# Side-chain changes in a minibinder against a cyclic nucleotide-binding domain

The target is a cyclic nucleotide-binding domain-containing protein from Epsilonproteobacteria. The sequence shown may be just one domain of it.

Target sequence: MENPIFEGLNEEEKRSFLSLFTKKEVQKGDVIKQEGDRLKKGFFLENGRLVVKKHSSEGEIEVATISDSSLFFSLTCLVDGGKSLTTVEAQENSTILEISQKEFFAFCQKNPATGVKILKNITLLLAKYLRKSDEKIVQMYKTLEEVL

The site spans a helical stretch from K128 to V147, strand residues such as K54, I61 and V63, and a mostly loop segment from L71 to T76. The binder has 93 residues, arranged as two long helices and a short third one.

Starting design: GDDDEEEEEEEEEKEEKLKKLRKKLRALKKKAKAVRRAYRANRRRRRENGDDDDEEDDEIEAALIRELRALIVRILVTIDQMHDLKAPDLASV

Computed backbone of the complex, before any changes:
């Protein structure tokens, strides 16, 4: 399983971290993460296909599909326990790996060398996502200025 | 190998979806500009003809505003979808 959060980890470190995850089978239509929930969990998609939804004045809108079998998602909920900004739902029968915030931070405390690497990698990912979010906001602003 | 061919097919599908979204965004912007022009033309006509007794012109203006609002929502959704294709993990943060 390849993912940026494993950067700099050897195979034993990677296996040790992955051993914390609980495998869950979800069926088409099952909600993994609901917009507005305070979910203290992170997830890998192992197999299947998920849809990401947001609500608007015109109802729920499908904004993305997750089909990358190595994607680690729900990072903000995992790290700070904040409200989920989207709903994630299984688009077909899927297998996910789940870790709680409590288990995640306990692992980092018990394994500080590995934990620092993982936290560094998550920090770099969140920085990347912040820049991408800023780019999207800029495009939205420019587009609205153009048409209004 | 088969894995390499599958990755190429997925990347081509992603690029095709992105191309369709760009075309959709361009069409939505064009429609929004047309609705804005119709709104401005209606406002100019109302000023030239007087405005205090024409309920039909109020309904035309309201309809144009409703249409513009709907187009704005569709534009923003389309931009979301384009960015999420490039960074799908961002959408699930």
């Amino acid at each position: 399983m390849e993912n940026p959060i494993f950067e700099g980890l050897n195979e034993e470190e990677k296996r040790s971290f992955l051993s914390l995850f609980t495998k869950k089978e979800v069926q088409k239509g099952d909600v993994i993460k609901q917009e507005g929930d305070r979910l203290k969990k992170g997830f890998f998609l192992e197999n299947g296909r998920l849809v990401v939804k947001k609500h608007s004045s015109e109802g729920e809108i499908e904004v993305a599909t997750i089909s990358d079998s190595s994607l680690f998602f729900s990072l903000t909920c995992l790290v700070d326990g904040g409200k989920s900004l989207t709903t994630v739902e299984a688009q077909e029968n899927s297998t996910i790996l789940e870790i709680s915030q409590k288990e995640f931070f306990a692992f980092c405390q018990k394994n500080p060398a590995t934990g620092v690497k993982i936290l560094k990698n998550i920090t770099l990912l969140l920085a990347k996502y912040l820049r991408k979010s800023d780019e999207k906001i800029v495009q939205m602003y420019k587009t609205l200025e153009e048409v209004l | 190998g088969d894995d390499d061919e599958e990755e190429e097919e997925e990347e081509e599908e992603k690029e095709e979806k992105l191309k369709k979204l760009r075309k959709k965004l361009r069409a939505l912007k064009k429609k929004a500009k047309a609705v804005r022009r119709a709104y401005r033309a209606n406002r100019r006509r109302r000023r030239e003809n007087g405005d205090d007794d024409d309920e039909e012109d109020d309904e035309i203006e309201a309809a144009l505003i409703r249409e513009l609002r709907a187009l704005i929502v569709r534009i923003l959704v389309t931009i979301d979808q384009m960015h999420d294709l490039k960074a799908p993990d961002l959408a699930s943060v």

Each variant is made from the running best and compared with it. All structures and changes in binding described here are predicted, not measured.

## K to I at position 29, S to A at position 92

Binder K29, in helix 1, lies against target T143 and V147 and forms a salt bridge with E146. S92, in helix 3, touches target F73 and hydrogen-bonds through its backbone to target K33 and S74.

The predicted effect is about neutral, so the starting design stays. I29 keeps the same neighbors without the salt bridge, and A92 retains F73 and the S74 bond. Neither the charge nor the hydroxyl seems essential, though opposing effects could cancel.

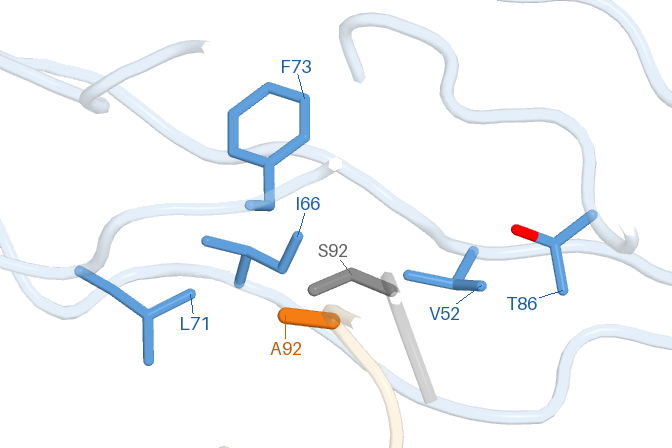
S to A at position 92 near target V52, I66, L71, F73 and T86, with the old side chain gray, the new one orange and target residues blue. Only one of the repeated predictions is pictured each time, with dashes for its possible hydrogen bonds; the discussion ignores those that don't recur across predictions.

## I to A at position 79, D to E at position 84

Both positions are in helix 2, where I79 rests against target Q139, M140 and T143, and D84 against V63.

The variant ranks far lower, and no reliable complex is predicted. Alanine probably leaves a gap in the nonpolar contact, but the longer acid at 84 may share the blame.

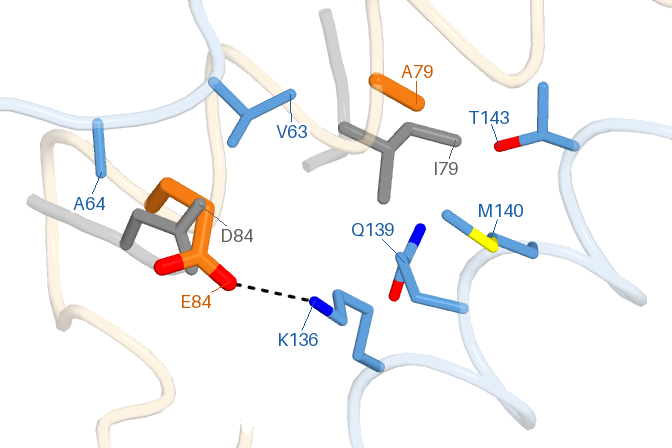
I to A at position 79 and D to E at position 84, with target V63, A64, K136, Q139, M140 and T143.

## I to L at position 72, L to M at position 90

Binder I72, in helix 2, meets target L144 and L148. L90, in helix 3, meets Y129 and K132.

Together these changes are expected to hurt. L72 loses L144, and M90 trades K132 for L71. Both remain hydrophobic, which suggests that shape matters at one or both positions.

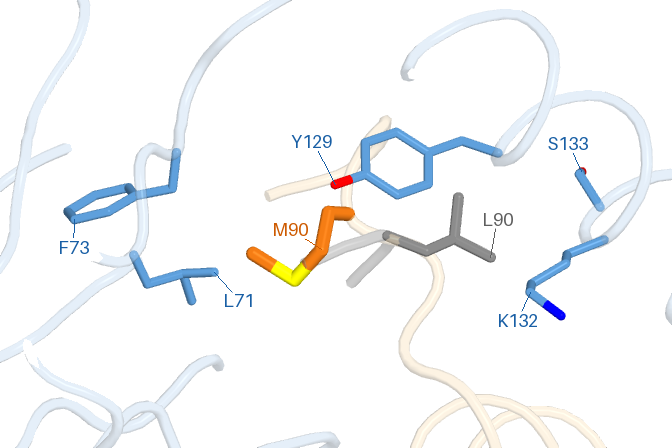
L to M at position 90, with target L71, F73, Y129, K132 and S133.

## K to Y at position 29, M to Q at position 82, D to Q at position 84

Binder K29 pairs with target E146, M82 in helix 2 has no lasting target contact, and D84 touches V63.

The predicted effect is strongly negative, with no dependable placement of the binder. A bulky tyrosine might crowd the target helix. Alternatively, position 84 may resist this kind of longer polar side chain, since the glutamate variant also fares badly.

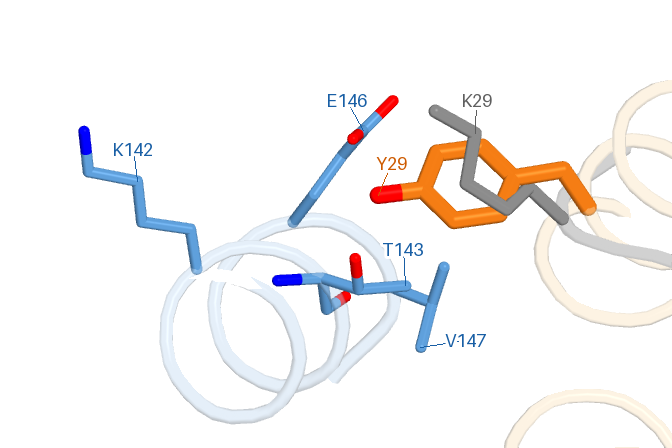
K to Y at position 29, laid onto the earlier design's pose, with target K142, T143, E146 and V147.

## L to Y at position 25, R to L at position 36, L to I at position 76

In helix 1, L25 grazes target Q139, while R36 hydrogen-bonds to the backbone of E146 and V147 and touches L148. L76, in helix 2, covers target M140 and L144.

This variant ranks much lower and has no trustworthy bound structure. Leucine cannot supply arginine's hydrogen bonds, and isoleucine branches closer to the backbone than leucine, but the cause cannot be assigned to any one change.

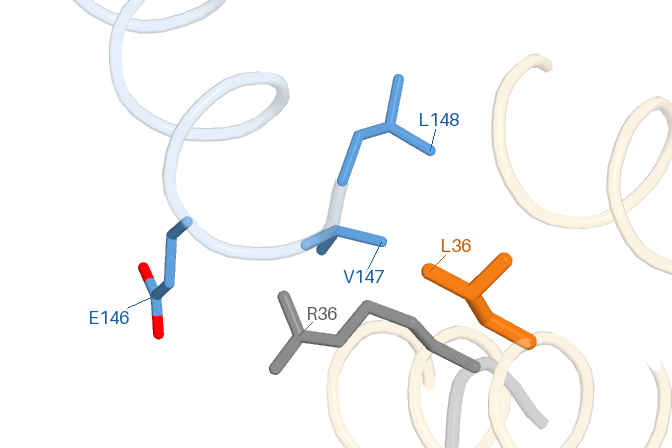
R to L at position 36, with target E146, V147 and L148.

## K to M at position 29, Q to A at position 81

Binder K29 bridges to target E146. Q81, in helix 2, touches V63 and hydrogen-bonds to the backbone of target E62.

The predicted effect is negative. M29 keeps its neighbors without the charge, while A81 no longer holds any contact. Because the I29 variant tolerates losing that salt bridge, the shortened side chain at 81 is the likelier cause.

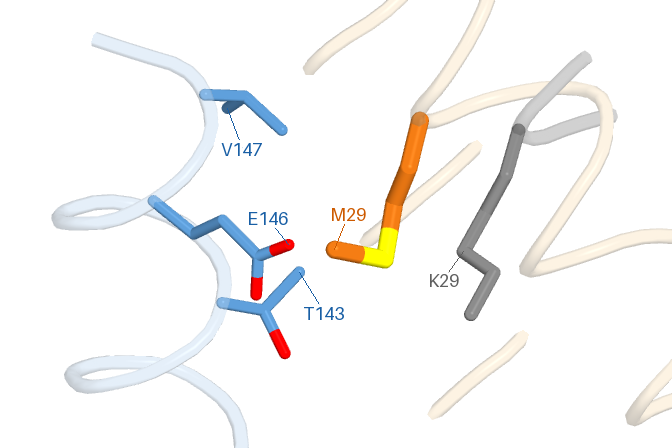
K to M at position 29, with target T143, E146 and V147.

## S to A at position 92, V to N at position 93

Binder S92 sits by target F73. The terminal V93 touches T76 and Y129, and its backbone hydrogen-bonds to T76.

The pair is expected to help and becomes the running best. A92 stays on F73, while N93 hydrogen-bonds to the backbone of target S74, L75 and T76. An amide suits exposed backbone groups, which a valine side chain cannot satisfy. N93 is thus the plausible source of the gain, although it is not tested alone.

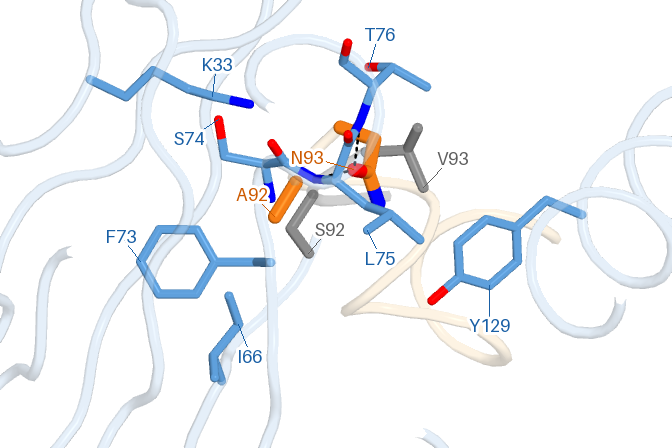
S to A at position 92 and V to N at position 93, with target K33, F73, S74, L75, T76 and Y129.

## I to F at position 72, P to L at position 88

Binder I72 contacts target L144 and L148, and P88, in helix 3, only brushes A64 and T65.

The variant ranks far lower, with no convincing binding arrangement. Phenylalanine may be too large between the helices, or removing the rigid proline may unsettle helix 3.

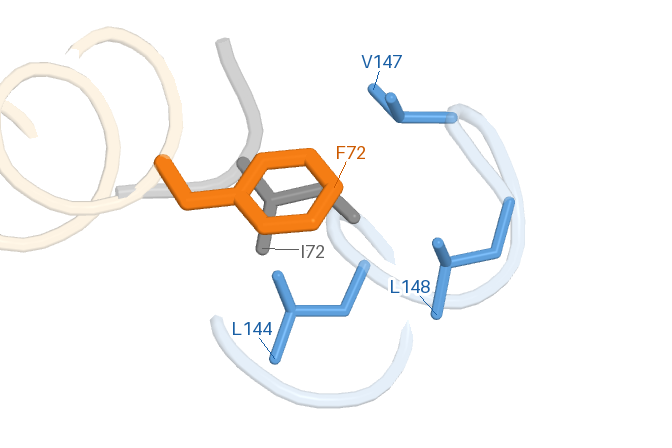
I to F at position 72, with target L144, V147 and L148.

## E to R at position 10, I to H at position 79

Binder E10, in helix 1, forms a salt bridge with target R49 and a hydrogen bond with S67. I79 lies on Q139, M140 and T143.

These changes are expected to hurt badly. R10 keeps the S67 bond but brings a positive charge close to R49, and H79 loses T143. Charge repulsion and a polar ring beside methionine could both contribute.

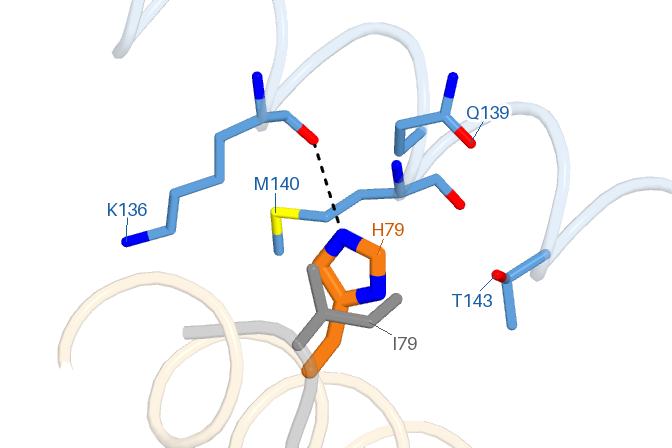
I to H at position 79, with target K136, Q139, M140 and T143.

## E to V at position 10, L to K at position 25, A to P at position 70

Binder E10 engages target R49 and S67, L25 skims Q139, and A70, in helix 2, makes no regular contact.

The variant ranks lower. V10 gives up its polar bonds, K25 stays marginal, and P70 remains off the interface. The lost salt bridge is one likely cost, and proline's tendency to distort a helix is another.

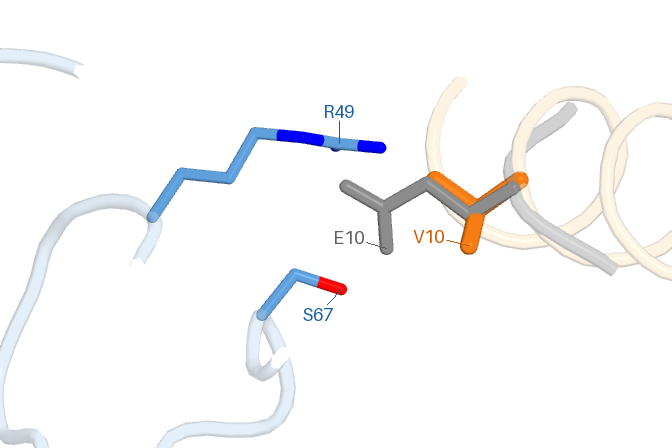
E to V at position 10, with target R49 and S67.

## R to E at position 36, D to N at position 84

Binder R36 bonds to the backbone at the end of the target helix. In the running best, D84 touches V63 and forms a salt bridge with target K54.

Predicted binding is about unchanged, and neither change is kept. E36 retains only L148, while N84 hydrogen-bonds to the V63 backbone and touches A64. Neither original charge appears indispensable, so lost arginine bonds alone probably do not explain the L36 variant's result.

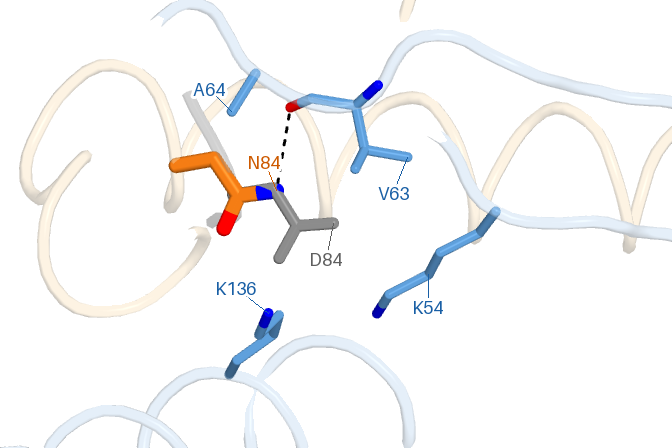
D to N at position 84, with target K54, V63, A64 and K136.

## E to N at position 13, A to Q at position 91

Binder E13, in helix 1, hardly reaches target R49. A91, in helix 3, hydrogen-bonds through its backbone to T86.

The variant ranks level with the running best, which stays. N13 has no stable contact, and Q91 keeps the T86 bond while reaching V63. A backbone bond can survive a side-chain swap, which may explain the tolerance.

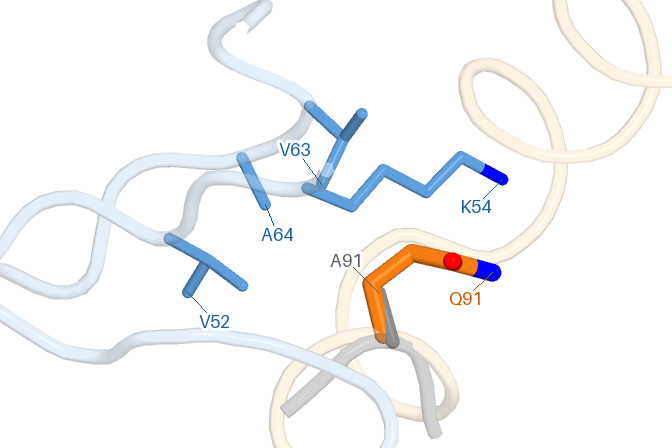
A to Q at position 91, with target V52, K54, V63 and A64.

## E to V at position 10, E to D at position 61, H to V at position 83

Binder E10 pairs with target R49. In helix 2, E61 has no persistent target contact, while H83 leans on K136 and hydrogen-bonds to Q139.

The predicted effect is large and negative. V10 loses its partners, D61 gains none, and V83 keeps only K136. Lost polar bonds may be responsible, and valine and aspartate also favor helices less than glutamate does.

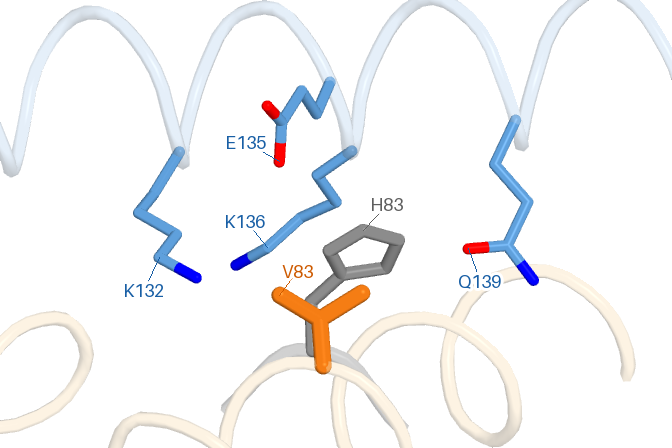
H to V at position 83, with target K132, E135, K136 and Q139.

## L to H at position 68, Q to R at position 81, A to N at position 87

In helix 2, L68 touches target L148, and Q81 now rests on I61. A87, in the following loop, just reaches K132.

The predicted effect is positive, and all three changes enter the running best. H68 keeps L148 and adds a hydrogen bond to the V147 backbone. R81 stays on I61 and N87 remains peripheral, while binder H83 shifts its hydrogen bond from Q139 to the K132 backbone. Histidine may suit the exposed backbone at a helix end, but its contribution is not isolated.

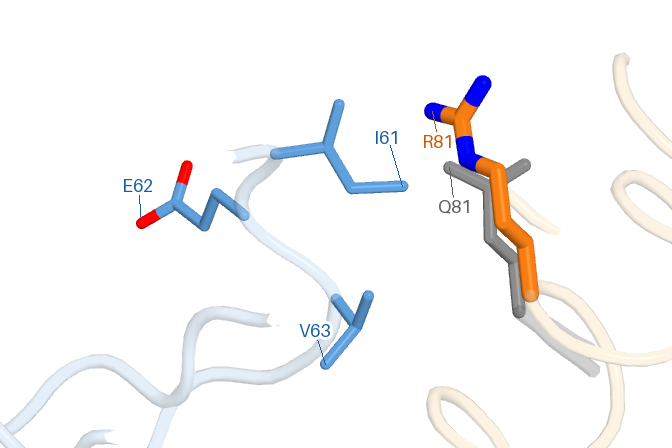
Q to R at position 81, with target I61, E62 and V63.

## D to L at position 84, L to R at position 85

Binder D84 contacts target K54 and V63, and its helix 2 neighbor L85 only grazes V63.

There is little predicted effect, so the running best stands. L84 keeps V63 but loses the K54 salt bridge. R85 forms one with target E62 and bonds backbone to backbone with V63. The gains may simply offset the loss.

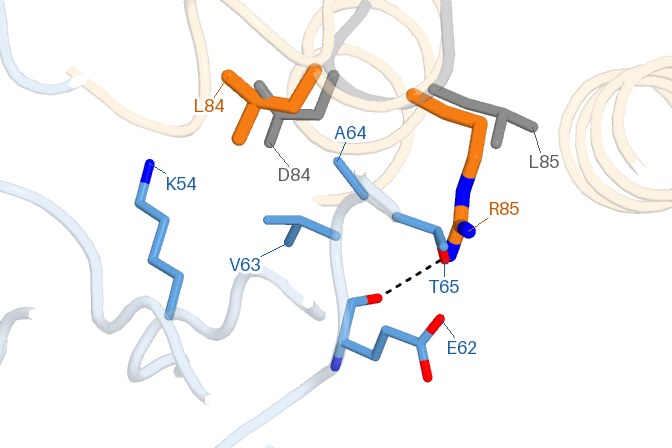
D to L at position 84 and L to R at position 85, with target K54, E62, V63, A64 and T65.

## L to R at position 85, L to Y at position 90

Binder L85 is at the fringe of target V63, and L90 nestles against Y129 and K132.

This combination ranks lower and is dropped. R85 bonds to the E62 backbone, this time without a salt bridge. Y90 extends to S133, but binder A91 loses its T86 bond. Since R85 is tolerated alongside L84, the tyrosine may be displacing helix 3.

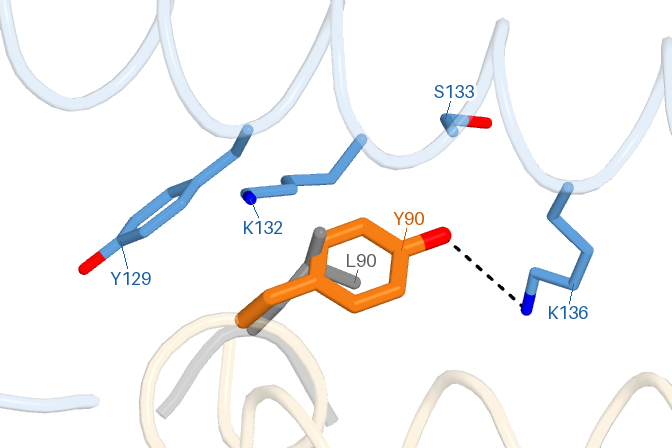
L to Y at position 90, with target Y129, K132, S133 and K136.

## What this target wants from a binder

The overall best ranks far higher than the start and has a confidently predicted interface. It carries H68, R81, N87, A92 and N93.

Final design: GDDDEEEEEEEEEKEEKLKKLRKKLRALKKKAKAVRRAYRANRRRRRENGDDDDEEDDEIEAALIREHRALIVRILVTIDRMHDLKNPDLAAN

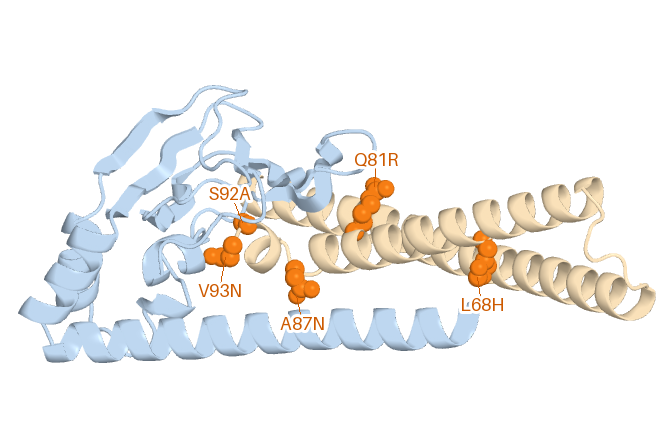
The final complex, with the target pale blue, the binder pale orange and side chains that differ from the start as orange spheres.

The predictions favor an aliphatic core of binder I72, L76 and I79 against the target helix from M140 to V147, with L90 beside Y129. Every variant altering one of these ranks lower, though always with other changes present.

Around that core, they favor an acid at binder position 10 facing target R49, and polar groups that can meet target backbone: H68 at V147, H83 at K132 and N93 at S74 and L75. Position 81 seems to need enough length to reach the target strand, while alanine suffices at 92. Positions 29, 36, 84 and 91 accept some substitutions.

The predictions argue against shrinking or enlarging the core residues, placing a positive charge beside target R49, and putting proline within helix 2.